# Reading a series of minibinder variants against a bacterial GIY-YIG protein

The target was a GIY-YIG domain-containing protein from bacteria.

Target sequence: MNRKKELKEQYRQLKPEMGVFMIRSNRNNKCLIEGTLRLNATINRVKFQLDFGSYPNRELQKEWKEYGEANFTFRILENLEYEKDETKTDYSDELELLQMDWEERMAKQDFEFYMK

Starting binder sequence: MSEEEMKFLYEIVKDEFKRLLKIIRSGESSEEPEEEIKELINEIMFGVFEYYDFSKDEMKELVEFMTRKADEEQ

The predicted pose of the binder on its target:
């Protein structure tokens, strides 16, 4: 028997894989890079938003509607490891820095970025 | 998904979901309906993905459930 509080607590206590992923167009040299605490859930959420037409990145949303999901590759670029101190739960700064590092690497390879 | 999970998720986002249905069905209840629809969808997605990672079939099941619940409450 699942209780609402029990399910909520179990899900939030999980340590999902975190890190940086990339959405790349197979049609051009554009990409989007995002760091997140929840790699798998974020990737799925983004796909649902793109399918519904509500994703905030207007340029990526337009191309998704025009070319469809098959035109894009989702790839996890790097996992960020959790620290041993289990009381630390906020990795926003670390994820932001990792995202910026990958954005710099891809820009050096002449990738362009979908405008936010 | 179990019914209990869907009831929990509905309670998380029901105000946003009912507002979304109202705009979609009635049309002109918002000054900027296209933008409000996008904002509501995003709020719903952020809200439910906080607690559950959905397959496409599970998301369809949840949406159907929430639509029935919202209709029962009108």
């Amino acid at each position: 028997m699942n209780r609402k509080k029990e399910l909520k607590e179990q899900y939030r206590q999980l340590k999902p894989e975190m890190g940086v992923f990339m959405i790349r167009s197979n049609r051009n040299n554009k990409c989007l890079i995002e760091g997140t605490l929840r790699l798998n859930a974020t990737i799925n959420r983004v796909k649902f938003q793109l399918d519904f037409g509500s994703y905030p990145n207007r340029e990526l949303q337009k191309e998704w509607k025009e070319y469809g999901e098959a035109n894009f590759t989702f790839r996890i670029l790097e996992n960020l490891e959790y620290e041993k101190d289990e009381t630390k739960t906020d990795y926003s700064d670390e994820l932001e820095l990792l995202q910026m590092d990958w954005e710099e690497r891809m820009a050096k390879q002449d990738f362009e970025f979908y405008m936010k | 998904m179990s019914e209990e999970e869907m009831k929990f998720l509905y309670e998380i986002v029901k105000d946003e979901f009912k507002r979304l249905l109202k705009i979609i069905r009635s049309g002109e209840s918002s000054e900027e309906p296209e933008e409000e629809i996008k904002e509501l969808i995003n709020e719903i997605m952020f809200g439910v993905f906080e607690y559950y990672d959905f397959s496409k079939d599970e998301m369809k099941e949840l949406v159907e459930f929430m639509t029935r619940k919202a209709d029962e409450e009108q």

Every structure and outcome here was computed by a prediction model, and none was measured experimentally.

## Round 1

The binder's Asn42, on helix 2, lay against the target's Ser54 and hydrogen-bonded to its side chain and backbone, as well as to target Gln49. With Asn42 to Tyr, the design ranked far worse than the start, which remained the parent sequence. The variant could not be placed reliably on the target. A large ring probably cannot reproduce the hydrogen-bond geometry of a compact amide.

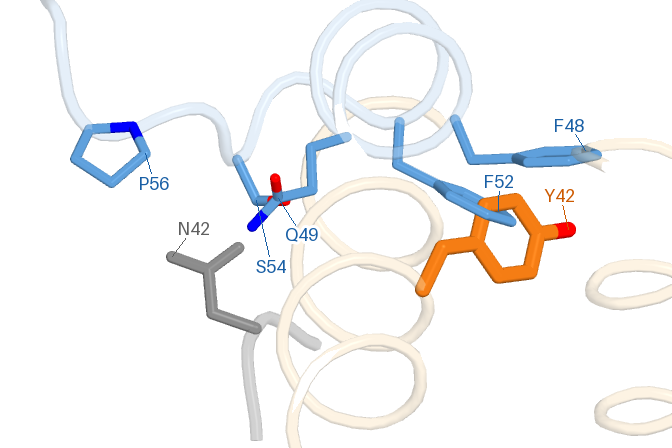
Asn42 to Tyr overlaid on the earlier pose, with the old side chain gray, the new one orange, and target residues including Gln49 and Ser54 blue. In every panel, a dashed line is a polar contact in that particular model; some don't hold up in repeat predictions, and the text doesn't count them.

## Round 2

Glu5 to Leu on helix 1 came with Val63 to Leu on helix 3, and neither original residue touched the target consistently. The pair scored below the parent sequence and was dropped. No dependable pose emerged, so the contacts did not explain the loss.

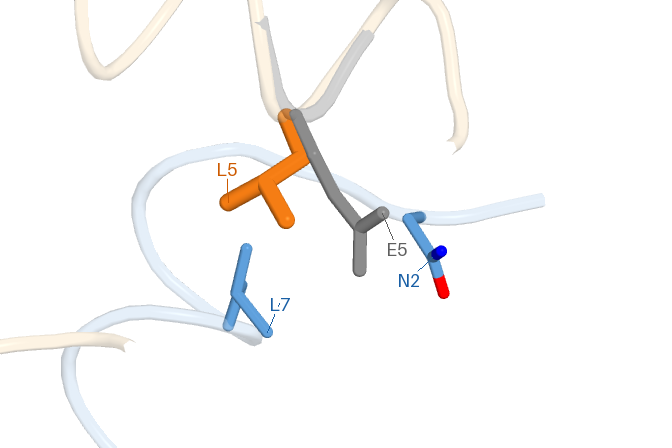
Glu5 to Leu overlaid on the earlier pose, near target Asn2 and Leu7.

## Round 3

Met45 to Leu altered a helix 2 residue that rested on the target's Arg45, Gln49 and Phe52. The modelled interface improved greatly, and this variant became the parent sequence. Leucine kept Gln49 and Phe52 and traded Arg45 for target Phe48, which the binder's Phe54 now also reached. The branched, less flexible side chain probably fitted this aromatic patch more snugly.

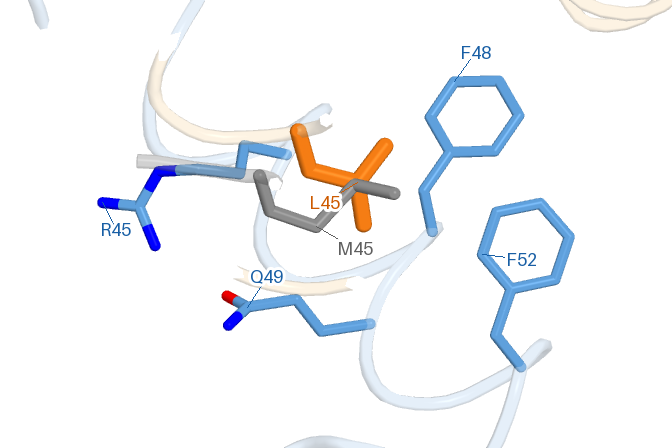
Met45 to Leu among target Arg45, Phe48, Gln49 and Phe52.

## Round 4

Glu4 to Ile was paired with Lys56 to Met. Glu4 had only grazed the target's Tyr11, while Lys56, on helix 3, lay on target Phe48 and formed a salt bridge with Asp51. The predicted effect was strongly negative, and neither change was kept. Methionine still met Phe48 but could not form the bridge, and Ile4 had no steady partner. Losing either charge may have mattered.

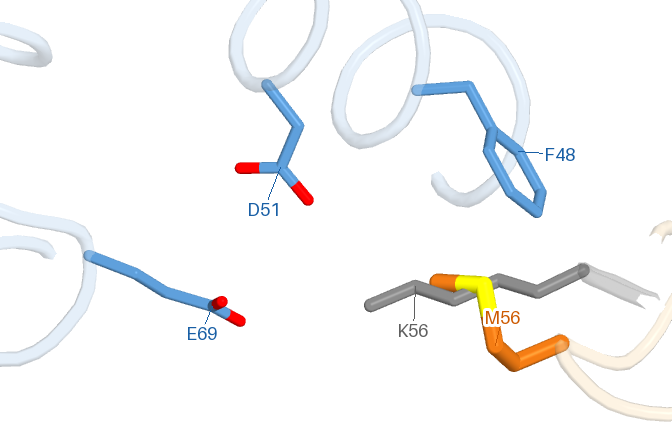
Lys56 to Met beside target Phe48, Asp51 and Glu69.

## Round 5

This round combined Phe8 to Asp with Glu50 to Val. On helix 1, Phe8 had covered the target's Leu7, Lys8 and Tyr11; on helix 2, Glu50 had paired with target Arg12. The variant scored far below the parent sequence. Asp8 found a salt bridge to target Arg3, but Val50 only brushed the surface, and the binder's Tyr51 lost Tyr11 and Arg12. The new ion pair apparently could not repay the lost packing and the old bridge.

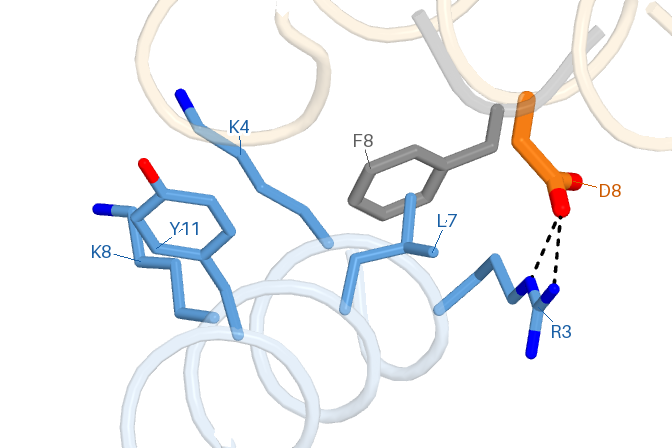
Phe8 to Asp with target Arg3, Leu7, Lys8 and Tyr11.

## Round 6

Phe46 to Gly removed a helix 2 side chain that leaned on the target's Arg45. This design ranked far worse and was set aside. Its position on the target was uncertain. Glycine offers nothing to lay against the arginine and favors helices poorly, so it may also have loosened the main binding helix.

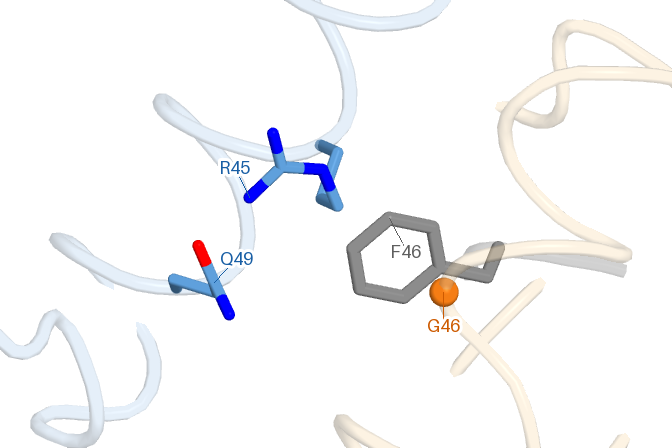
Phe46 to Gly next to target Arg45 and Gln49.

## Round 7

Ile12 to Val accompanied Phe49 to Tyr. Ile12, on helix 1, had touched target Lys4, and Phe49, on helix 2, had sat among the target's Ala41, Asn44, Arg45 and Phe48. The modelled interface deteriorated sharply, leaving the parent sequence in place. Val12 lost Lys4, Tyr49 lost Phe48, and the binder's Leu45 came away from target Gln49 and Phe52. The added hydroxyl may have been hard to accommodate, though the valine could share the blame.

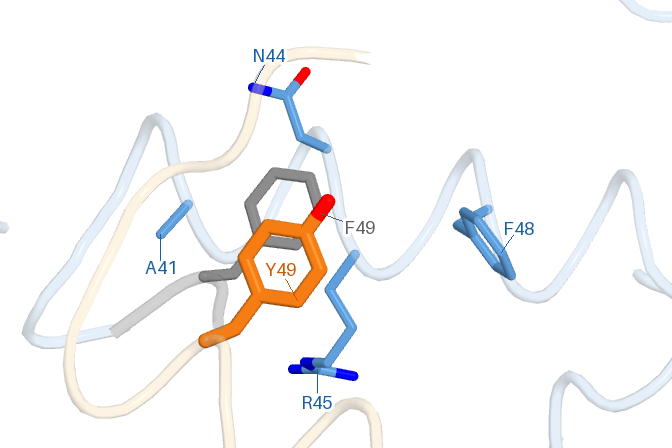
Phe49 to Tyr among target Ala41, Asn44, Arg45 and Phe48.

## Round 8

Glu5 to Leu returned, this time with Ile41 to Val. In the parent sequence, Glu5 lay against target Tyr11, and Ile41, on helix 2, met target Phe52 and Ser54. The variant scored above the parent sequence, and both changes were carried forward. Leu5 stayed on Tyr11 and Val41 kept only Phe52, a ring that gained the binder's Ile37 while losing Leu45. Either a more hydrophobic partner for Tyr11 or the repacking around Phe52 could account for the gain.

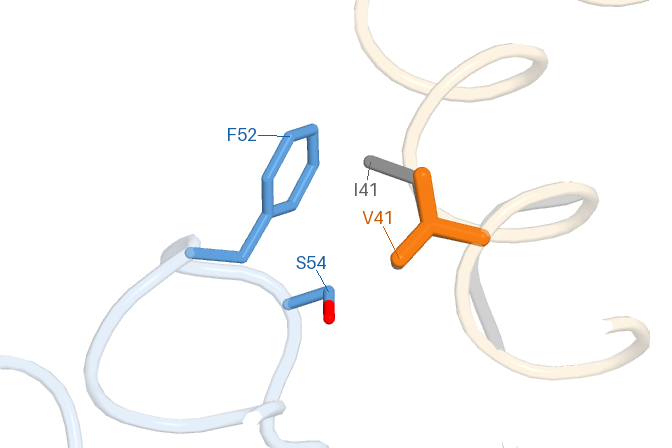
Ile41 to Val beside target Phe52 and Ser54.

## Round 9

The changes were Ile12 to Asp and Val41 to Leu, at residues that had contacted the target's Lys4 and Lys8, and its Phe52, respectively. Together they ranked far worse and were discarded. Asp12 scarcely reached the lysines despite its complementary charge; Leu41 held Phe52, but the binder's Ile37 lost it. The lysines' aliphatic stems may prefer a nonpolar neighbor, or leucine may have crowded Ile37.

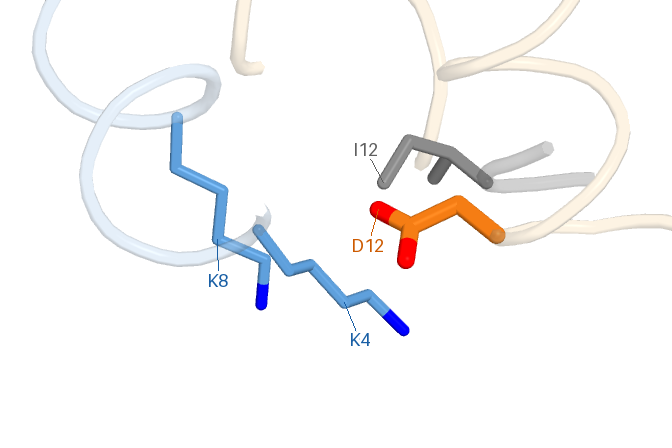
Ile12 to Asp near target Lys4 and Lys8.

## Round 10

Arg19 to Lys, at a helix 1 position with no stable target contact, was made alongside Phe49 to His, whose original ring spanned target Ala41, Asn44, Arg45 and Phe48. The result scored well below the parent sequence. Lys19 stayed out of the interface, and histidine retained only Arg45 and Phe48. The smaller, more polar ring was the likelier cause, although it was not tested alone.

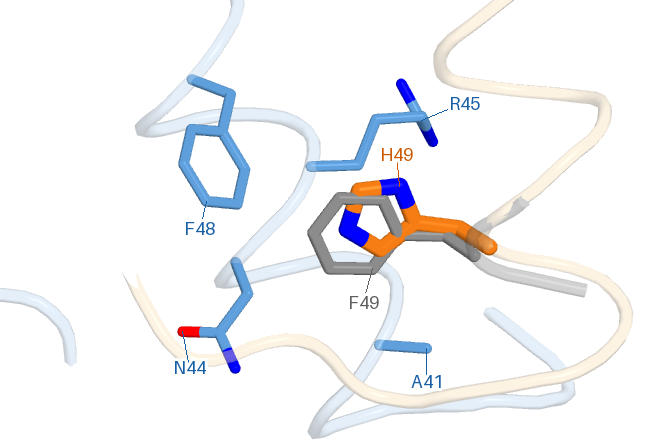
Phe49 to His with target Ala41, Asn44, Arg45 and Phe48.

## Round 11

Asn42 to Ser shortened the residue that hydrogen-bonded to the target's Gln49 and Ser54. The predicted effect was heavily negative, so asparagine stayed. No trustworthy arrangement of the complex was found. Polarity alone seemed insufficient, presumably because a short hydroxyl cannot span the partners that the amide reached.

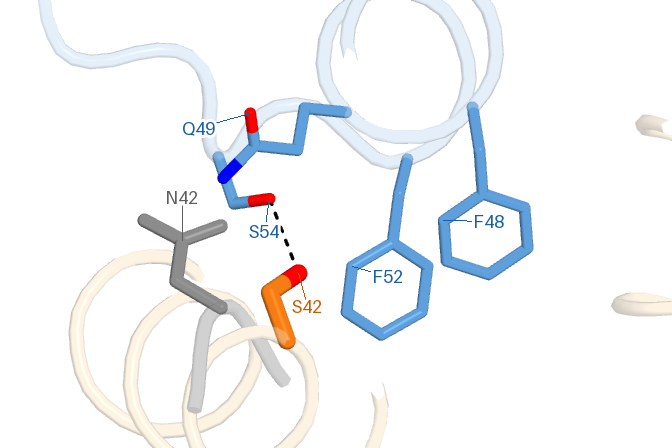
Asn42 to Ser near target Phe48, Gln49, Phe52 and Ser54.

## Round 12

Tyr51 to Trp enlarged a ring near the end of helix 2 that nestled against the target's Lys8 and Tyr11. The variant ranked far worse than the parent sequence and could not be docked with confidence. The indole may have been too bulky for the space that tyrosine occupied.

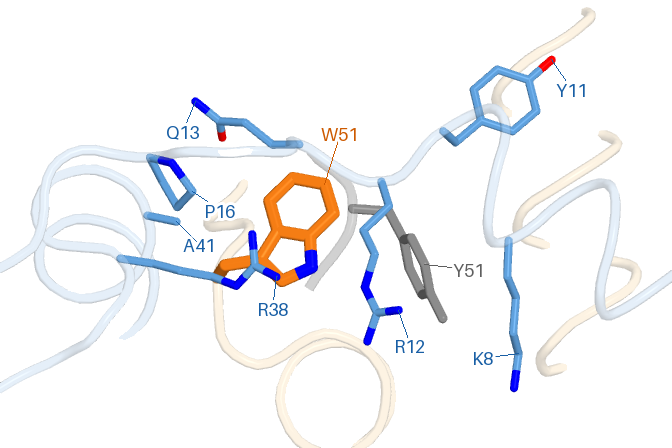
Tyr51 to Trp overlaid on the earlier pose, with target residues including Lys8, Tyr11 and Arg12.

## Round 13

Glu4 to Ile was now combined with Ile37 to Trp. By this stage Glu4 touched and hydrogen-bonded to target Tyr11, while Ile37, on helix 2, contacted target Phe52. The modelled interface deteriorated markedly, and both changes were dropped. Trp37 still met Phe52, but the binder shifted: Ile4 had no steady partner, Leu5 left Tyr11, and Phe8 left target Leu7 and Lys8. The large ring may have levered helix 1 away, with the lost hydrogen bond perhaps contributing.

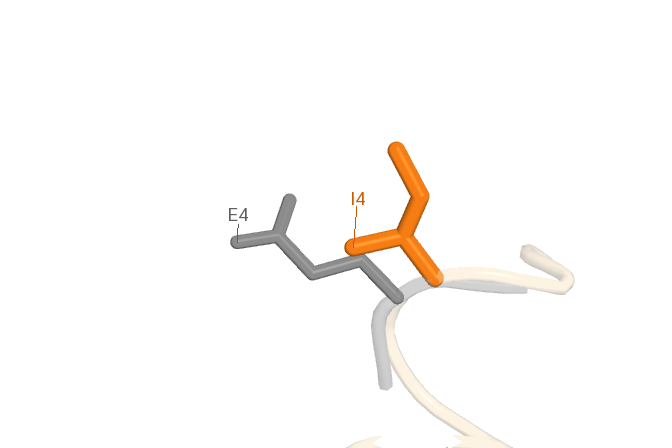
Glu4 to Ile, with the old binder overlaid on the new pose and no target residue close enough to draw.

## Round 14

Phe8 to Tyr and Leu45 to Glu affected separate patches. Phe8 had rested on target Leu7, Lys8 and Tyr11, and Leu45 on target Arg45, Phe48 and Gln49. This combination scored far below the parent sequence and gave no reliable pose. Burying a carboxylate beside Phe48 was plausibly costly, but its effect could not be separated from that of the new hydroxyl.

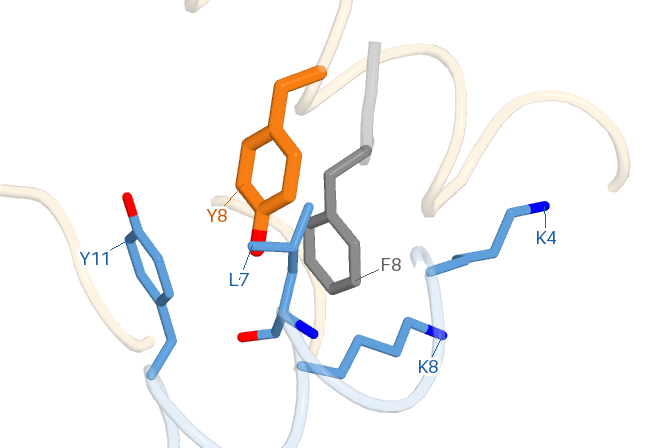
Phe8 to Tyr beside target Lys4, Leu7, Lys8 and Tyr11.

## Round 15

Glu4 to Thr and Asn42 to Thr replaced the hydrogen-bond partners of target Tyr11 and of target Gln49 and Ser54, respectively. The design ranked far worse, and the parent sequence stood. The binding geometry was left unresolved. Since tyrosine and serine had each done badly alone at position 42, losing the amide was the more probable explanation.

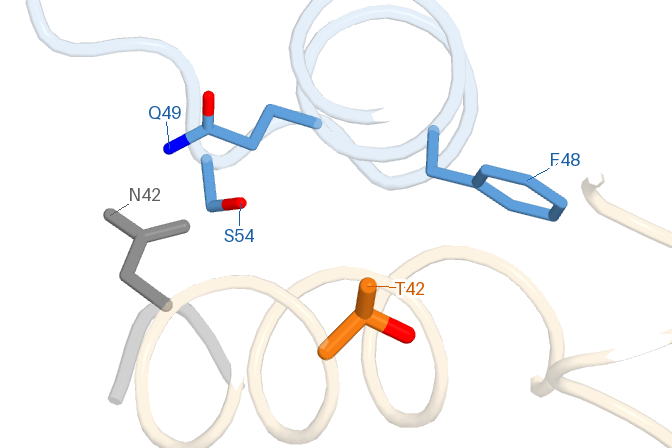
Asn42 to Thr overlaid on the earlier pose, near target Phe48, Gln49 and Ser54.

## Round 16

Phe46 to Glu came with Asp53 to Asn. Phe46 had lain on target Arg45, while Asp53, in the loop after helix 2, touched target Asn40 and Ala41 and hydrogen-bonded to Asn44. The predicted effect was positive, and both changes entered the parent sequence.

Glu46 lay along Arg45 without a steady salt bridge, and Asn53 kept Ala41 and Asn44. The backbone of the binder's Phe54 gained a hydrogen bond to Asn44, although Lys56 lost its bridge to target Asp51. A better-seated loop or a favorable charge near the arginine may have helped; neither change was isolated.

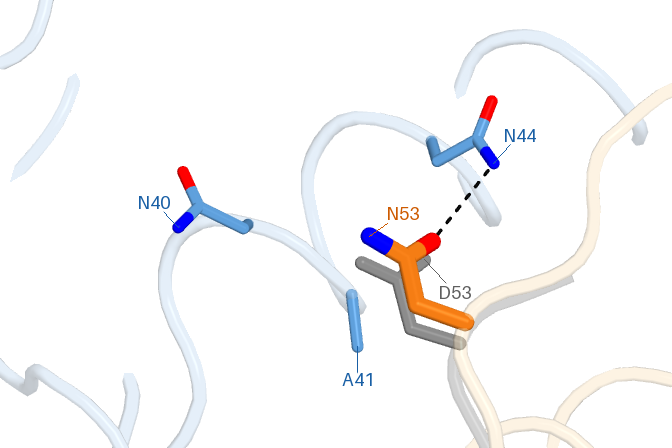
Asp53 to Asn with target Asn40, Ala41 and Asn44.

## Round 17

Phe49 to Glu put an acid in place of the ring lying across the target's Ala41, Asn44, Arg45 and Phe48. The modelled interface deteriorated severely, and phenylalanine was retained. Glutamate formed a salt bridge with Arg45 and hydrogen bonds to target Thr42, but gave up Asn44 and Phe48. The polar contacts probably could not offset the lost aromatic packing and the cost of desolvating a charge.

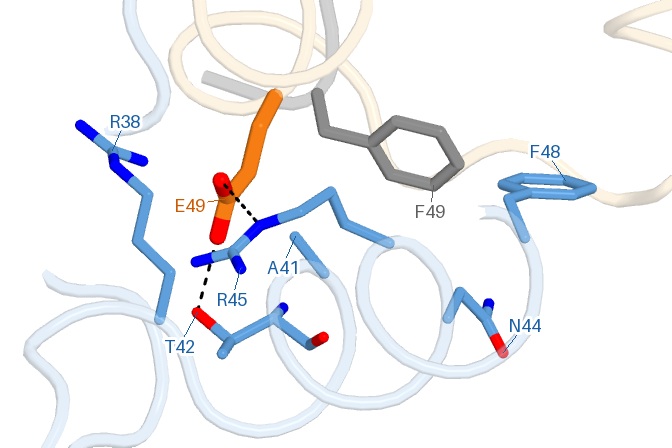
Phe49 to Glu among target Ala41, Thr42, Asn44, Arg45 and Phe48.

## Round 18

Ile37 to Tyr exchanged an aliphatic neighbor of target Phe52 for an aromatic one. It scored below the parent sequence and was not kept. Tyr37 maintained that contact, but the pose moved. Glu46 gained a salt bridge to target Arg45, while Asn42 and Leu45 lost packing against target Gln49, and Phe49 left target Ala41. As with tryptophan, a bulky ring here seemed to displace the binder.

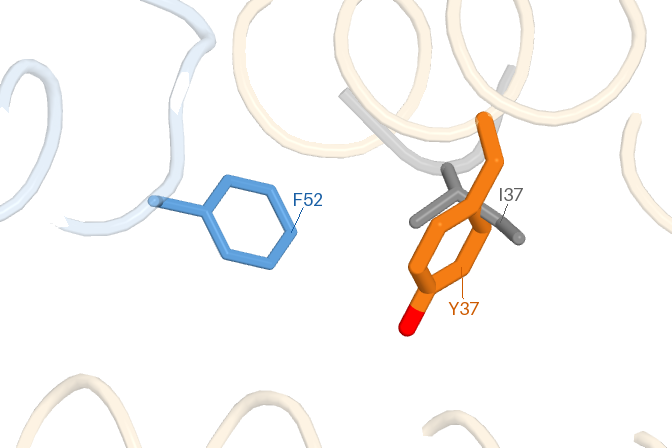
Ile37 to Tyr beside target Phe52.

## The resulting design and the target's preferences

The best design came from round 16 and carried Glu5 to Leu, Ile41 to Val, Met45 to Leu, Phe46 to Glu and Asp53 to Asn. It ranked far better than the start, with a confidently predicted interface.

Final binder sequence: MSEELMKFLYEIVKDEFKRLLKIIRSGESSEEPEEEIKELVNEILEGVFEYYNFSKDEMKELVEFMTRKADEEQ

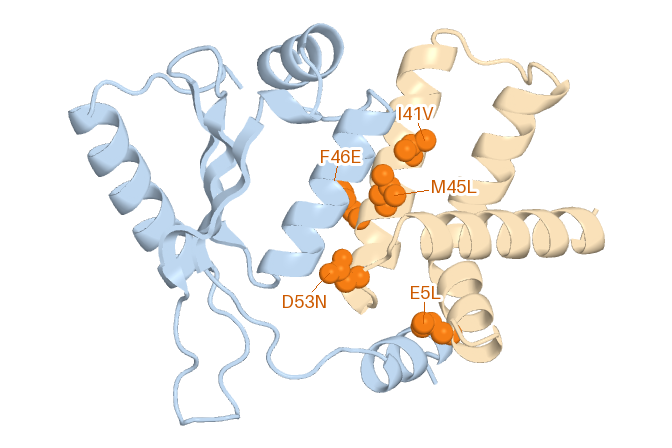
The whole final complex, with the target pale blue, the binder pale orange and side chains that differ from the start as orange spheres.

The predictions favored a binder that laid helix 2 along the target's surface from Ala41 to Ser54. On that helix they preferred asparagine at 42 for its hydrogen bonds, leucine at 45 against target Phe48, and phenylalanine at 49 across target Ala41, Asn44, Arg45 and Phe48. Modest aliphatic residues at 37 and 41 suited target Phe52. Position 46 accepted phenylalanine or glutamate against target Arg45.

A second patch set the binder's Leu5, Phe8 and Tyr51 against the target's stretch from Leu7 to Arg12, with Glu50 supplying a salt bridge to that arginine. Beyond helix 2, the binder's Asn53 and the Phe54 backbone hydrogen-bonded to target Asn44, while Lys56 and Met59 covered target Phe48.

Single changes argued against replacing Asn42, and against tyrosine at 37, glycine at 46, glutamate at 49 and tryptophan at 51. Paired changes cautioned, less conclusively, against acids at 8, 12 and 45 and more polar rings at 49. Although this surface was rich in lysine and arginine, the predictions favored keeping well-fitted nonpolar side chains at 8 and 49 over trading them for new salt bridges.